# Fitting a helical minibinder to a SnoaL-like domain

The site on this SnoaL-like domain-containing protein posed a problem of mixed chemistry. Along a helix and its neighbouring strands and loops, nonpolar side chains lay among charged ones, so a binder had to cover greasy surface without stranding charges away from water.

Target sequence: MTTQTAQTGQTADLALPGADRPLPDAGLRAARERVVLGHAMAQATGDVDGVLAAFPRGVVYRVLPFEEQPLVRPDQIRGYLEEMARAFPDMEHGVSVVHHTADALILEGTVAGTQAADWRGIPSRGRRMEVPVAVFFHFDGDILVDETIYYDHATAARQLA

Starting minibinder, 83 residues: SDREELEKVLKEYKEKLSPYVNEEQKKLLEEAIEAAREALDTKDYKKLIKAFRKIFNAIKFDSDEAITILLYFVIKVMAIVRR

Co-folded model of the target and the binder:
Amino acid sequence: MTTQTAQTGQTADLALPGADRPLPDAGLRAARERVVLGHAMAQATGDVDGVLAAFPRGVVYRVLPFEEQPLVRPDQIRGYLEEMARAFPDMEHGVSVVHHTADALILEGTVAGTQAADWRGIPSRGRRMEVPVAVFFHFDGDILVDETIYYDHATAARQLA
Amino acid sequence: SDREELEKVLKEYKEKLSPYVNEEQKKLLEEAIEAAREALDTKDYKKLIKAFRKIFNAIKFDSDEAITILLYFVIKVMAIVRR
């Protein structure tokens, strides 16, 4: 009998991360929802300390496609939140779908706002954007590890032109 | 109408949250309900979001069902008032 660990492990090693891990039970889903809801409310009220507190192991924000590197320091998060608040003081997230996966809570929805300051090289013309967004909250158990935001910058730039 | 839909959601979630809130927390829930009605007309959501945060902070963290109910209350109310 071949060693099951080595040969089965090579076959199992071709599986993508998370593909064969169990889905969260009701308790774990609720614990993750608590973290996400608290984080979202802190962000919506401009509470930087509350945003950072959602990440017990240190903040990791990935903002794609715009930011090549994740934001991992409190000053980077403060700068990002201040930039967004100046550019879109009425910014709102709309949520249409909540997904629970083995290691992520995913929100599908929209982000919308009226531009009030220059933003990412786009001069302010007072125009409104509304673009689809997907936000991946990656968890280790109930511990939030990183937040990855995917938005369509090209569509935002066209709407704001 | 959006107002009729909002009132149905407000009534439904007031009932769903009722077992998880004491008398002071009921006042916070009523504050959020009134802020939602106002936001539908004004399209200014700051008061509503602050009210949601007050409820979130007041509910005991050991109630898994209450958190899920509150999450969907927030999602559904925001979806209607933003139309």

All structures and binding effects here were computed, not measured.

The binder met the target with its third and fourth helices. Each step mutated the current lead, meaning the best design up to that point.

## Step 1: D62->Y

Mutation D62->Y sent predicted affinity sharply down. Binder D62, in helix 3, had only grazed target R34, and the tyrosine found no lasting partner. The binder shifted: its R53 lost a hydrogen bond to target T45, its Y45 left target E92, and its D64 came near the like charge of target E33. That rearrangement probably explained the loss, and the starting design remained the lead.

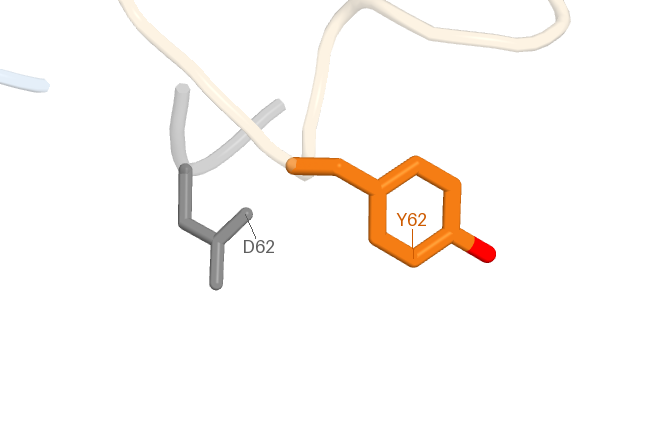
D62->Y, with the old binder laid onto the new pose, the old side chain gray and the new one orange; target residues, blue in close-ups, were too distant to draw here. The close-ups each come from a single predicted structure, whose polar contacts are dashed; the text counts only contacts that most of the models share.

## Step 2: F61->D

Binding-wise, the F61->D variant was predicted to be greatly improved. Binder F61, in helix 3, had rested against target R34 and hydrogen-bonded to it through the backbone. Aspartate made no persistent contact, but binder K60 now supplied a backbone hydrogen bond to R34, and binder D64 formed a salt bridge with it. Removing the ring may have let the arginine reach better partners. This variant became the current lead.

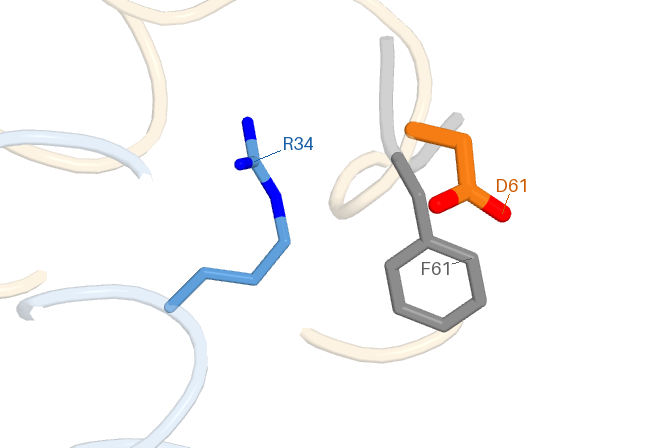
F61->D beside target R34.

## Step 3: F52->Q

Binding was modelled for F52->Q, and the result was a large loss relative to the current lead. Binder F52, in helix 3, had only brushed target M41, yet the glutamine variant could not be placed reliably on the target. So slight a contact explained little; a nonpolar residue here may have supported the binder's own helix packing. The mutation was dropped.

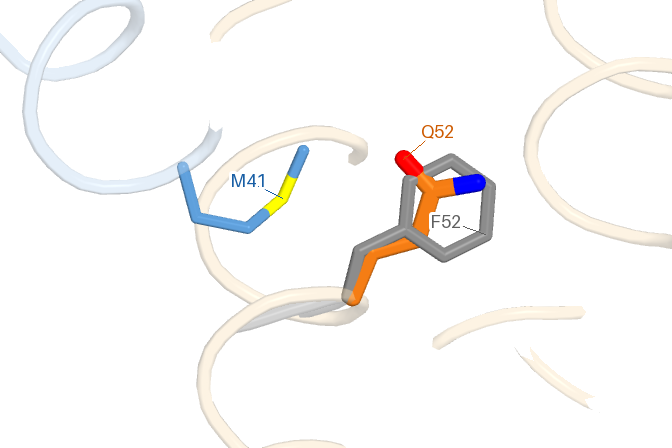
F52->Q near target M41, with the variant laid onto the earlier pose.

## Step 4: T68->I

The T68->I variant showed far poorer predicted binding. Binder T68, in helix 4, had lain against target E33 and hydrogen-bonded to it. Isoleucine, which has no hydroxyl, met target L37 instead, and the binder adopted a different pose. The hydrogen bond may have helped hold the helix in register. Threonine stayed.

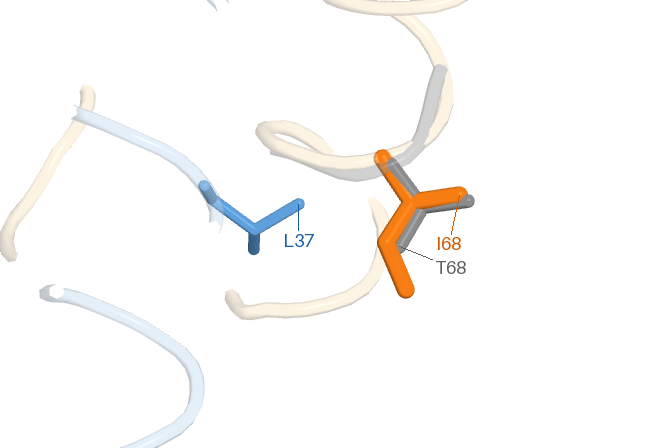
T68->I beside target L37, with the old binder laid onto the new pose.

## Step 5: K60->G

The K60->G change seemed to do little to predicted binding. Binder K60, in helix 3, had leaned on target R34, and glycine gave up that packing while keeping the backbone hydrogen bond. The lysine side chain therefore appeared dispensable, but the lead was not replaced.

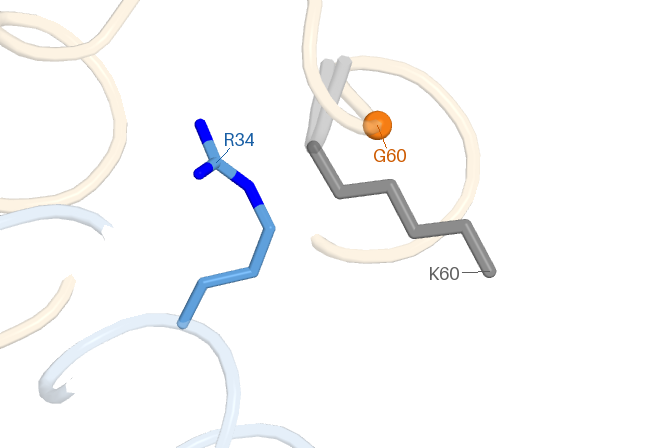
K60->G beside target R34.

## Step 6: Y45->R/T68->E

On evaluation, Y45->R/T68->E was predicted to bind far more weakly than the current lead. In helix 3, binder R45 kept the tyrosine's contact with target E92 and added a salt bridge. At binder position 68, however, the hydrogen bond to target E33 gave way to two neighbouring carboxylates. Their repulsion was a plausible cause, though this pair alone could not establish it. Neither mutation was kept.

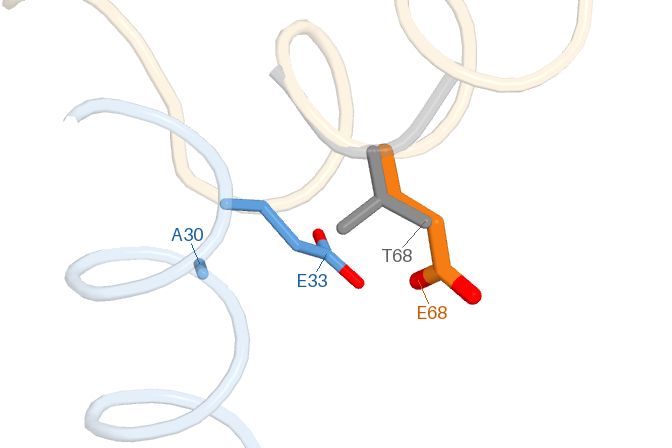
T68->E with target A30 and E33.

## Step 7: L70->M/R82->M

Mutations L70->M/R82->M sent predicted affinity up. Both lay in helix 4, where M70 touched target L37 as leucine had. Binder M82 gave up the arginine's hydrogen bond to target T110 but lay along the strand at target E92, H93 and G94. Binder I49 and F56 also gained contact with target M41, and binder M78 with target E92. The fit appeared closer overall, although neither mutation could be credited alone. The pair was carried forward.

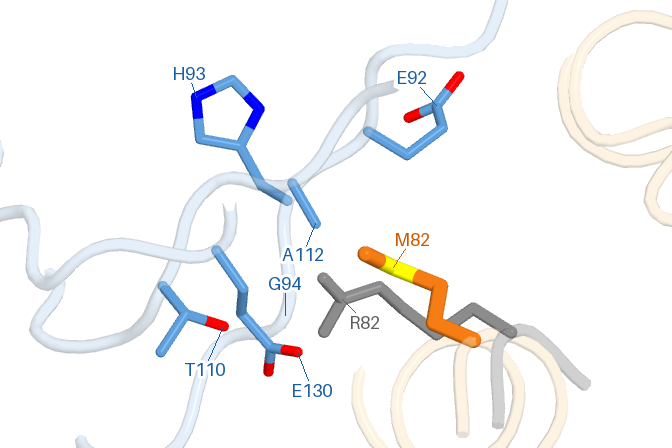
R82->M with target E92, H93, G94 and T110.

## Step 8: Y45->R

In terms of predicted binding, Y45->R was essentially unchanged. Arginine again added a salt bridge to the packing against target E92, while binder I49 lost touch with target M41 and binder M78 with E92. Those losses, or the cost of desolvating the charges, may have cancelled any benefit. Although obtained on a newer lead, this result pointed to T68->E as the damaging mutation in step 6. Tyrosine stayed.

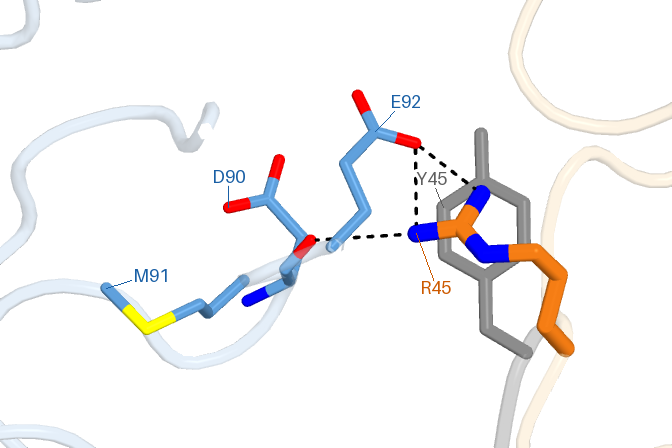
Y45->R with target D90, M91 and E92.

## Step 9: D61->F/M82->R

For the double reversion D61->F/M82->R, the computed result was a large loss of binding. Binder position 61 only skimmed target R34 either way, but the salt bridge from binder D64 to R34 disappeared, mirroring step 2. Binder R82 gained salt bridges to target E92 and E130 and a hydrogen bond to target T110, while approaching the positive charge of target R128. The added polar bonds evidently did not offset the pair's costs, and the lead stood.

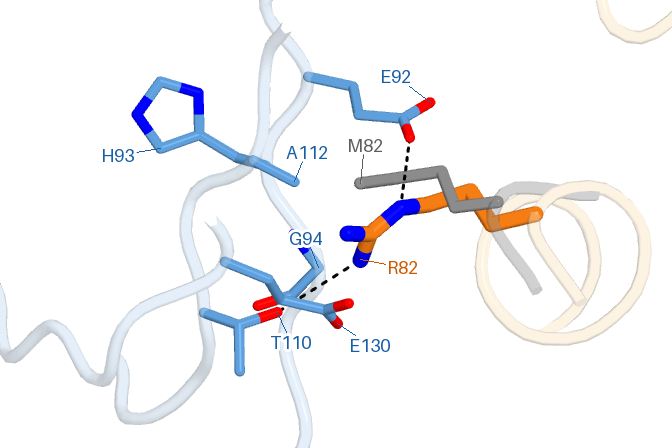
M82->R with target E92, H93, G94, T110 and E130.

## Step 10: D61->E/M82->E

The D61->E/M82->E variant showed about the same predicted binding as the current lead. Binder E61, like aspartate, hardly reached target R34. Binder E82 covered less of the strand than methionine but still touched target E92 and hydrogen-bonded to the backbone of target H93. Binder Y45 also gained a hydrogen bond to E92, so polar contacts may have made up for lost packing. Neither mutation was adopted.

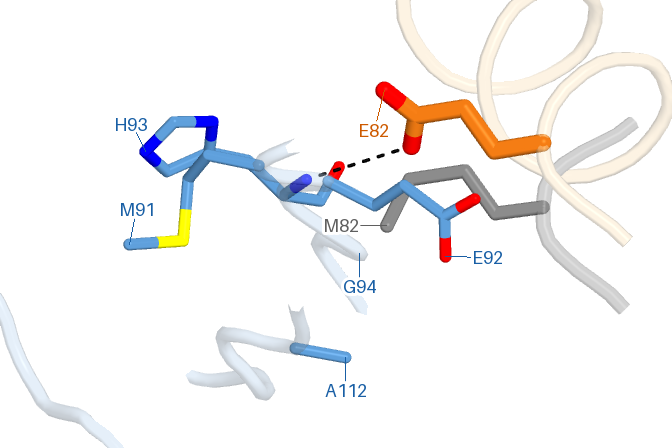
M82->E with target E92, H93 and G94.

## Step 11: K46->T/R53->Y

The K46->T/R53->Y change seemed to hurt predicted binding badly. In helix 3, binder K46 had made only a glancing contact with target P89, and threonine made no steady one. Binder R53 had stretched across target M41 and A42, hydrogen-bonded to target T45 and formed a salt bridge with target D47. Tyrosine still covered M41 and A42 and hydrogen-bonded to D47, but lost the charge pairing and the T45 bond. That was the likelier source of harm, though not isolated. Both mutations were dropped.

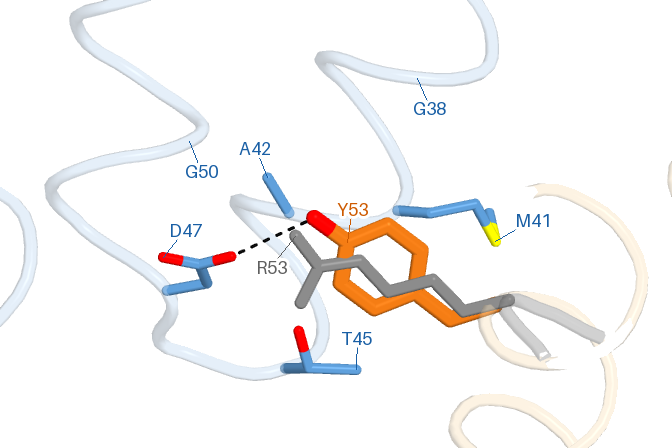
R53->Y with target M41, A42, T45 and D47.

## Step 12: R53->L

Evaluated next, R53->L was expected to bind more weakly than the current lead. Leucine retained contact with target M41 but lost the arginine's hold on target A42, T45 and D47. This patch apparently suited a long aliphatic stem ending in a positive, hydrogen-bonding group, and arginine stayed.

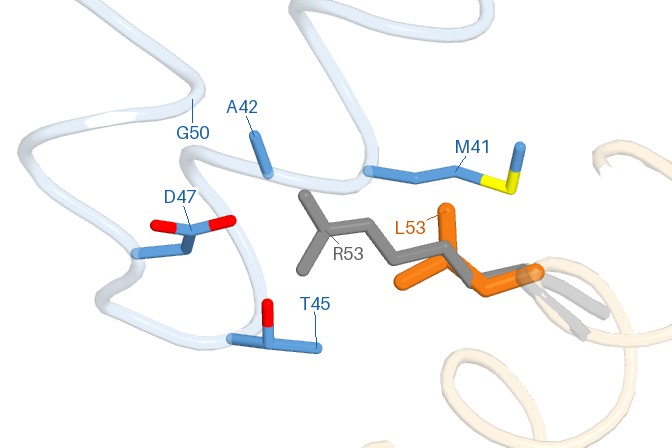
R53->L with target M41, A42, T45 and D47.

## Step 13: D64->N/I67->V

Mutations D64->N/I67->V moved predicted affinity down. In helix 4, binder N64 still touched target A30, but a neutral hydrogen bond replaced the salt bridge to target R34. Binder V67 met target E33 and R34 as isoleucine had, with one carbon fewer. Either the lost charge or the reduced bulk could have been responsible, and neither mutation was kept.

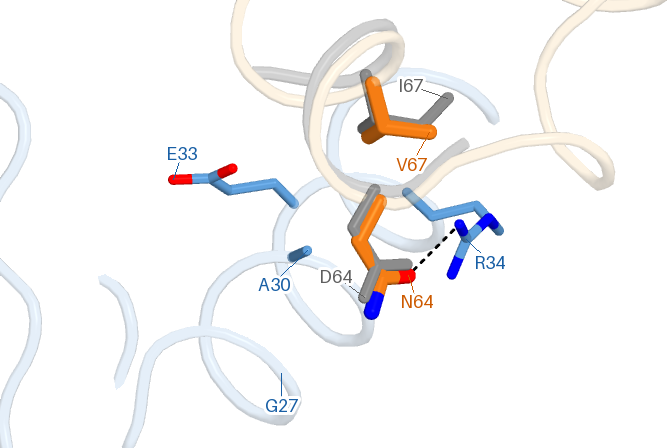
D64->N/I67->V with target G27, A30, E33 and R34.

## Step 14: F52->M/L71->F

Binding-wise, F52->M/L71->F was predicted to be improved. Binder M52 remained at the fringe of target M41. In helix 4, binder L71 had touched target E33 and L37; phenylalanine kept both and reached target V36, V98 and L105, while binder M70 lost contact with L37. The ring seemed to fill a nonpolar hollow between the target's helix and strands, although it was not tested alone. The double mutant became the current lead.

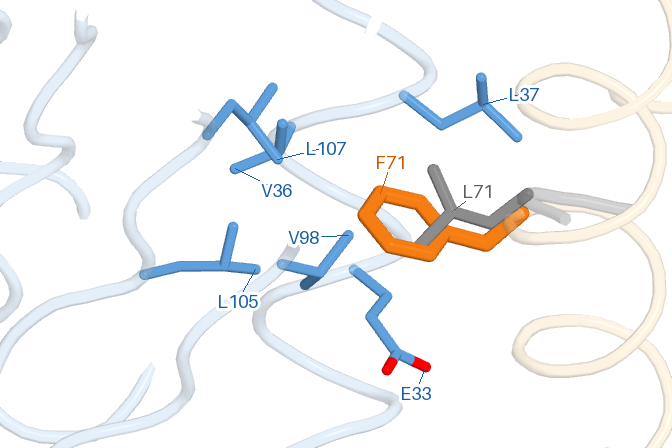
L71->F with target E33, V36, L37, V98, L105 and L107.

## Step 15: D61->S

Binding was modelled for D61->S, and the result was rough parity with the current lead. Binder D61 had been marginal to target R34, and serine had no stable contact. This suggested that step 2 owed more to removing phenylalanine than to adding a negative charge. Aspartate was retained.

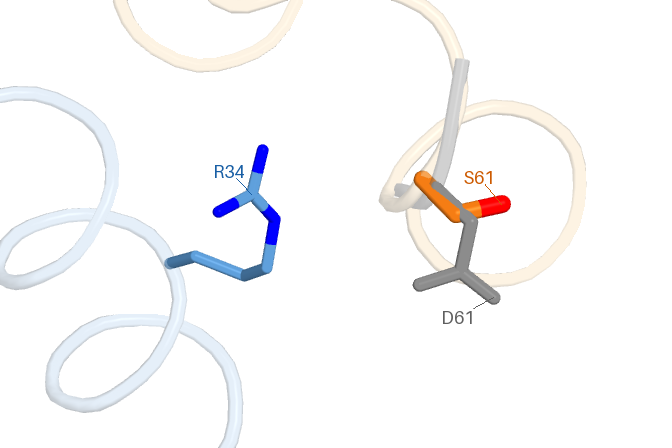
D61->S near target R34.

## Step 16: M52->K/F71->K

The M52->K/F71->K variant showed much poorer predicted binding. No trustworthy pose emerged, so the new contacts were unknown. Lysine at binder position 71 would have brought a charge to the nonpolar patch around target V36, V98 and L105, and lysine at binder position 52 may have disturbed packing, as suspected for glutamine. Both were discarded.

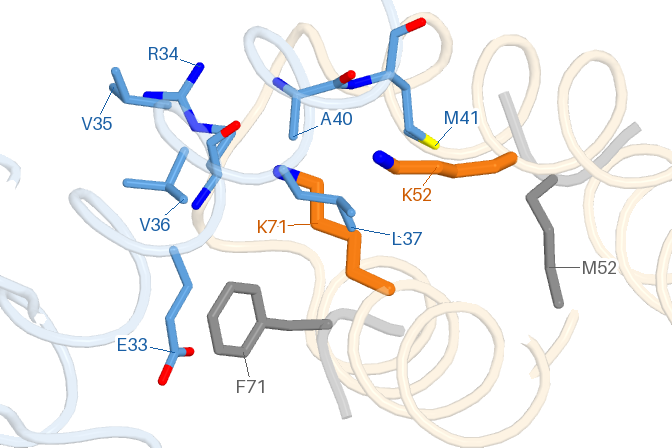
M52->K/F71->K with target E33, V36, L37 and M41, with the variant laid onto the earlier pose.

## Step 17: R53->I/Y72->D

The R53->I/Y72->D change appeared to hurt computed binding severely. Binder I53 touched only target M41, forfeiting the bonds to target T45 and D47. In helix 4, binder Y72 had rested on target V98, whereas aspartate found no steady partner. Binder F56 also lost contact with target R34. Both mutations plausibly contributed, and the lead stood.

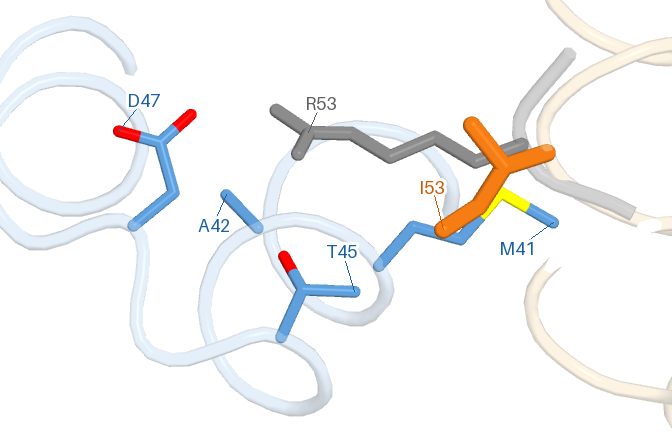
R53->I with target M41, A42, T45 and D47.

## The resulting design

The best design was the lead from step 14, carrying F52->M/F61->D/L70->M/L71->F/R82->M. It was predicted to bind far better than the start, with a confidently modelled interface.

Final sequence: SDREELEKVLKEYKEKLSPYVNEEQKKLLEEAIEAAREALDTKDYKKLIKAMRKIFNAIKDDSDEAITIMFYFVIKVMAIVMR

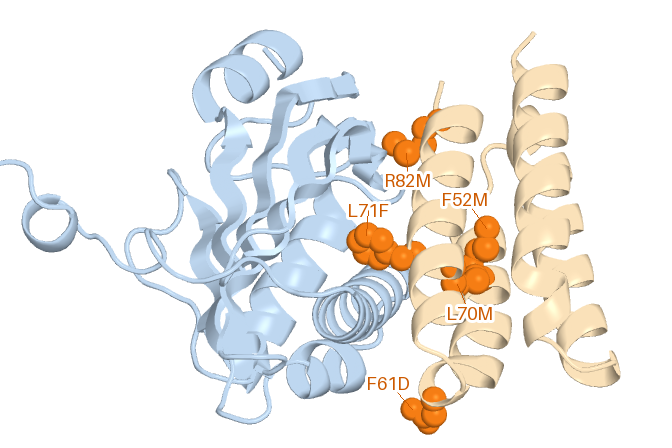
The final complex, with the target pale blue, the binder pale orange and side chains that differ from the start as orange spheres.

## What the predictions favored

The predictions favored a nonpolar centre flanked by matched polar contacts. Binder I49, F56 and V74 covered the target helix around L37 and M41, while binder Y72, I75, M78 and M82 lined the strands. An aromatic ring at binder position 71 and methionine at 82 each belonged to a favorable pair, though a pair with glutamate at 82 did about as well as its lead.

The preferred polar residues were arginine at binder position 53, facing target T45 and D47, and threonine at 68, facing target E33. Aspartate at binder position 64 also seemed useful near target R34, although that salt bridge was not evident in the final model. Binder position 61 did better with a polar side chain than with phenylalanine, and position 52 appeared to need a nonpolar one despite its scant target contact.

The models argued against tyrosine at binder position 62, isoleucine or an acid at 68, and replacing R53. With less certainty, since the mutations came in pairs, they also disfavored lysine at 52 or 71 and aspartate at 72. An added salt bridge, as at binder position 45, did not by itself raise predicted affinity.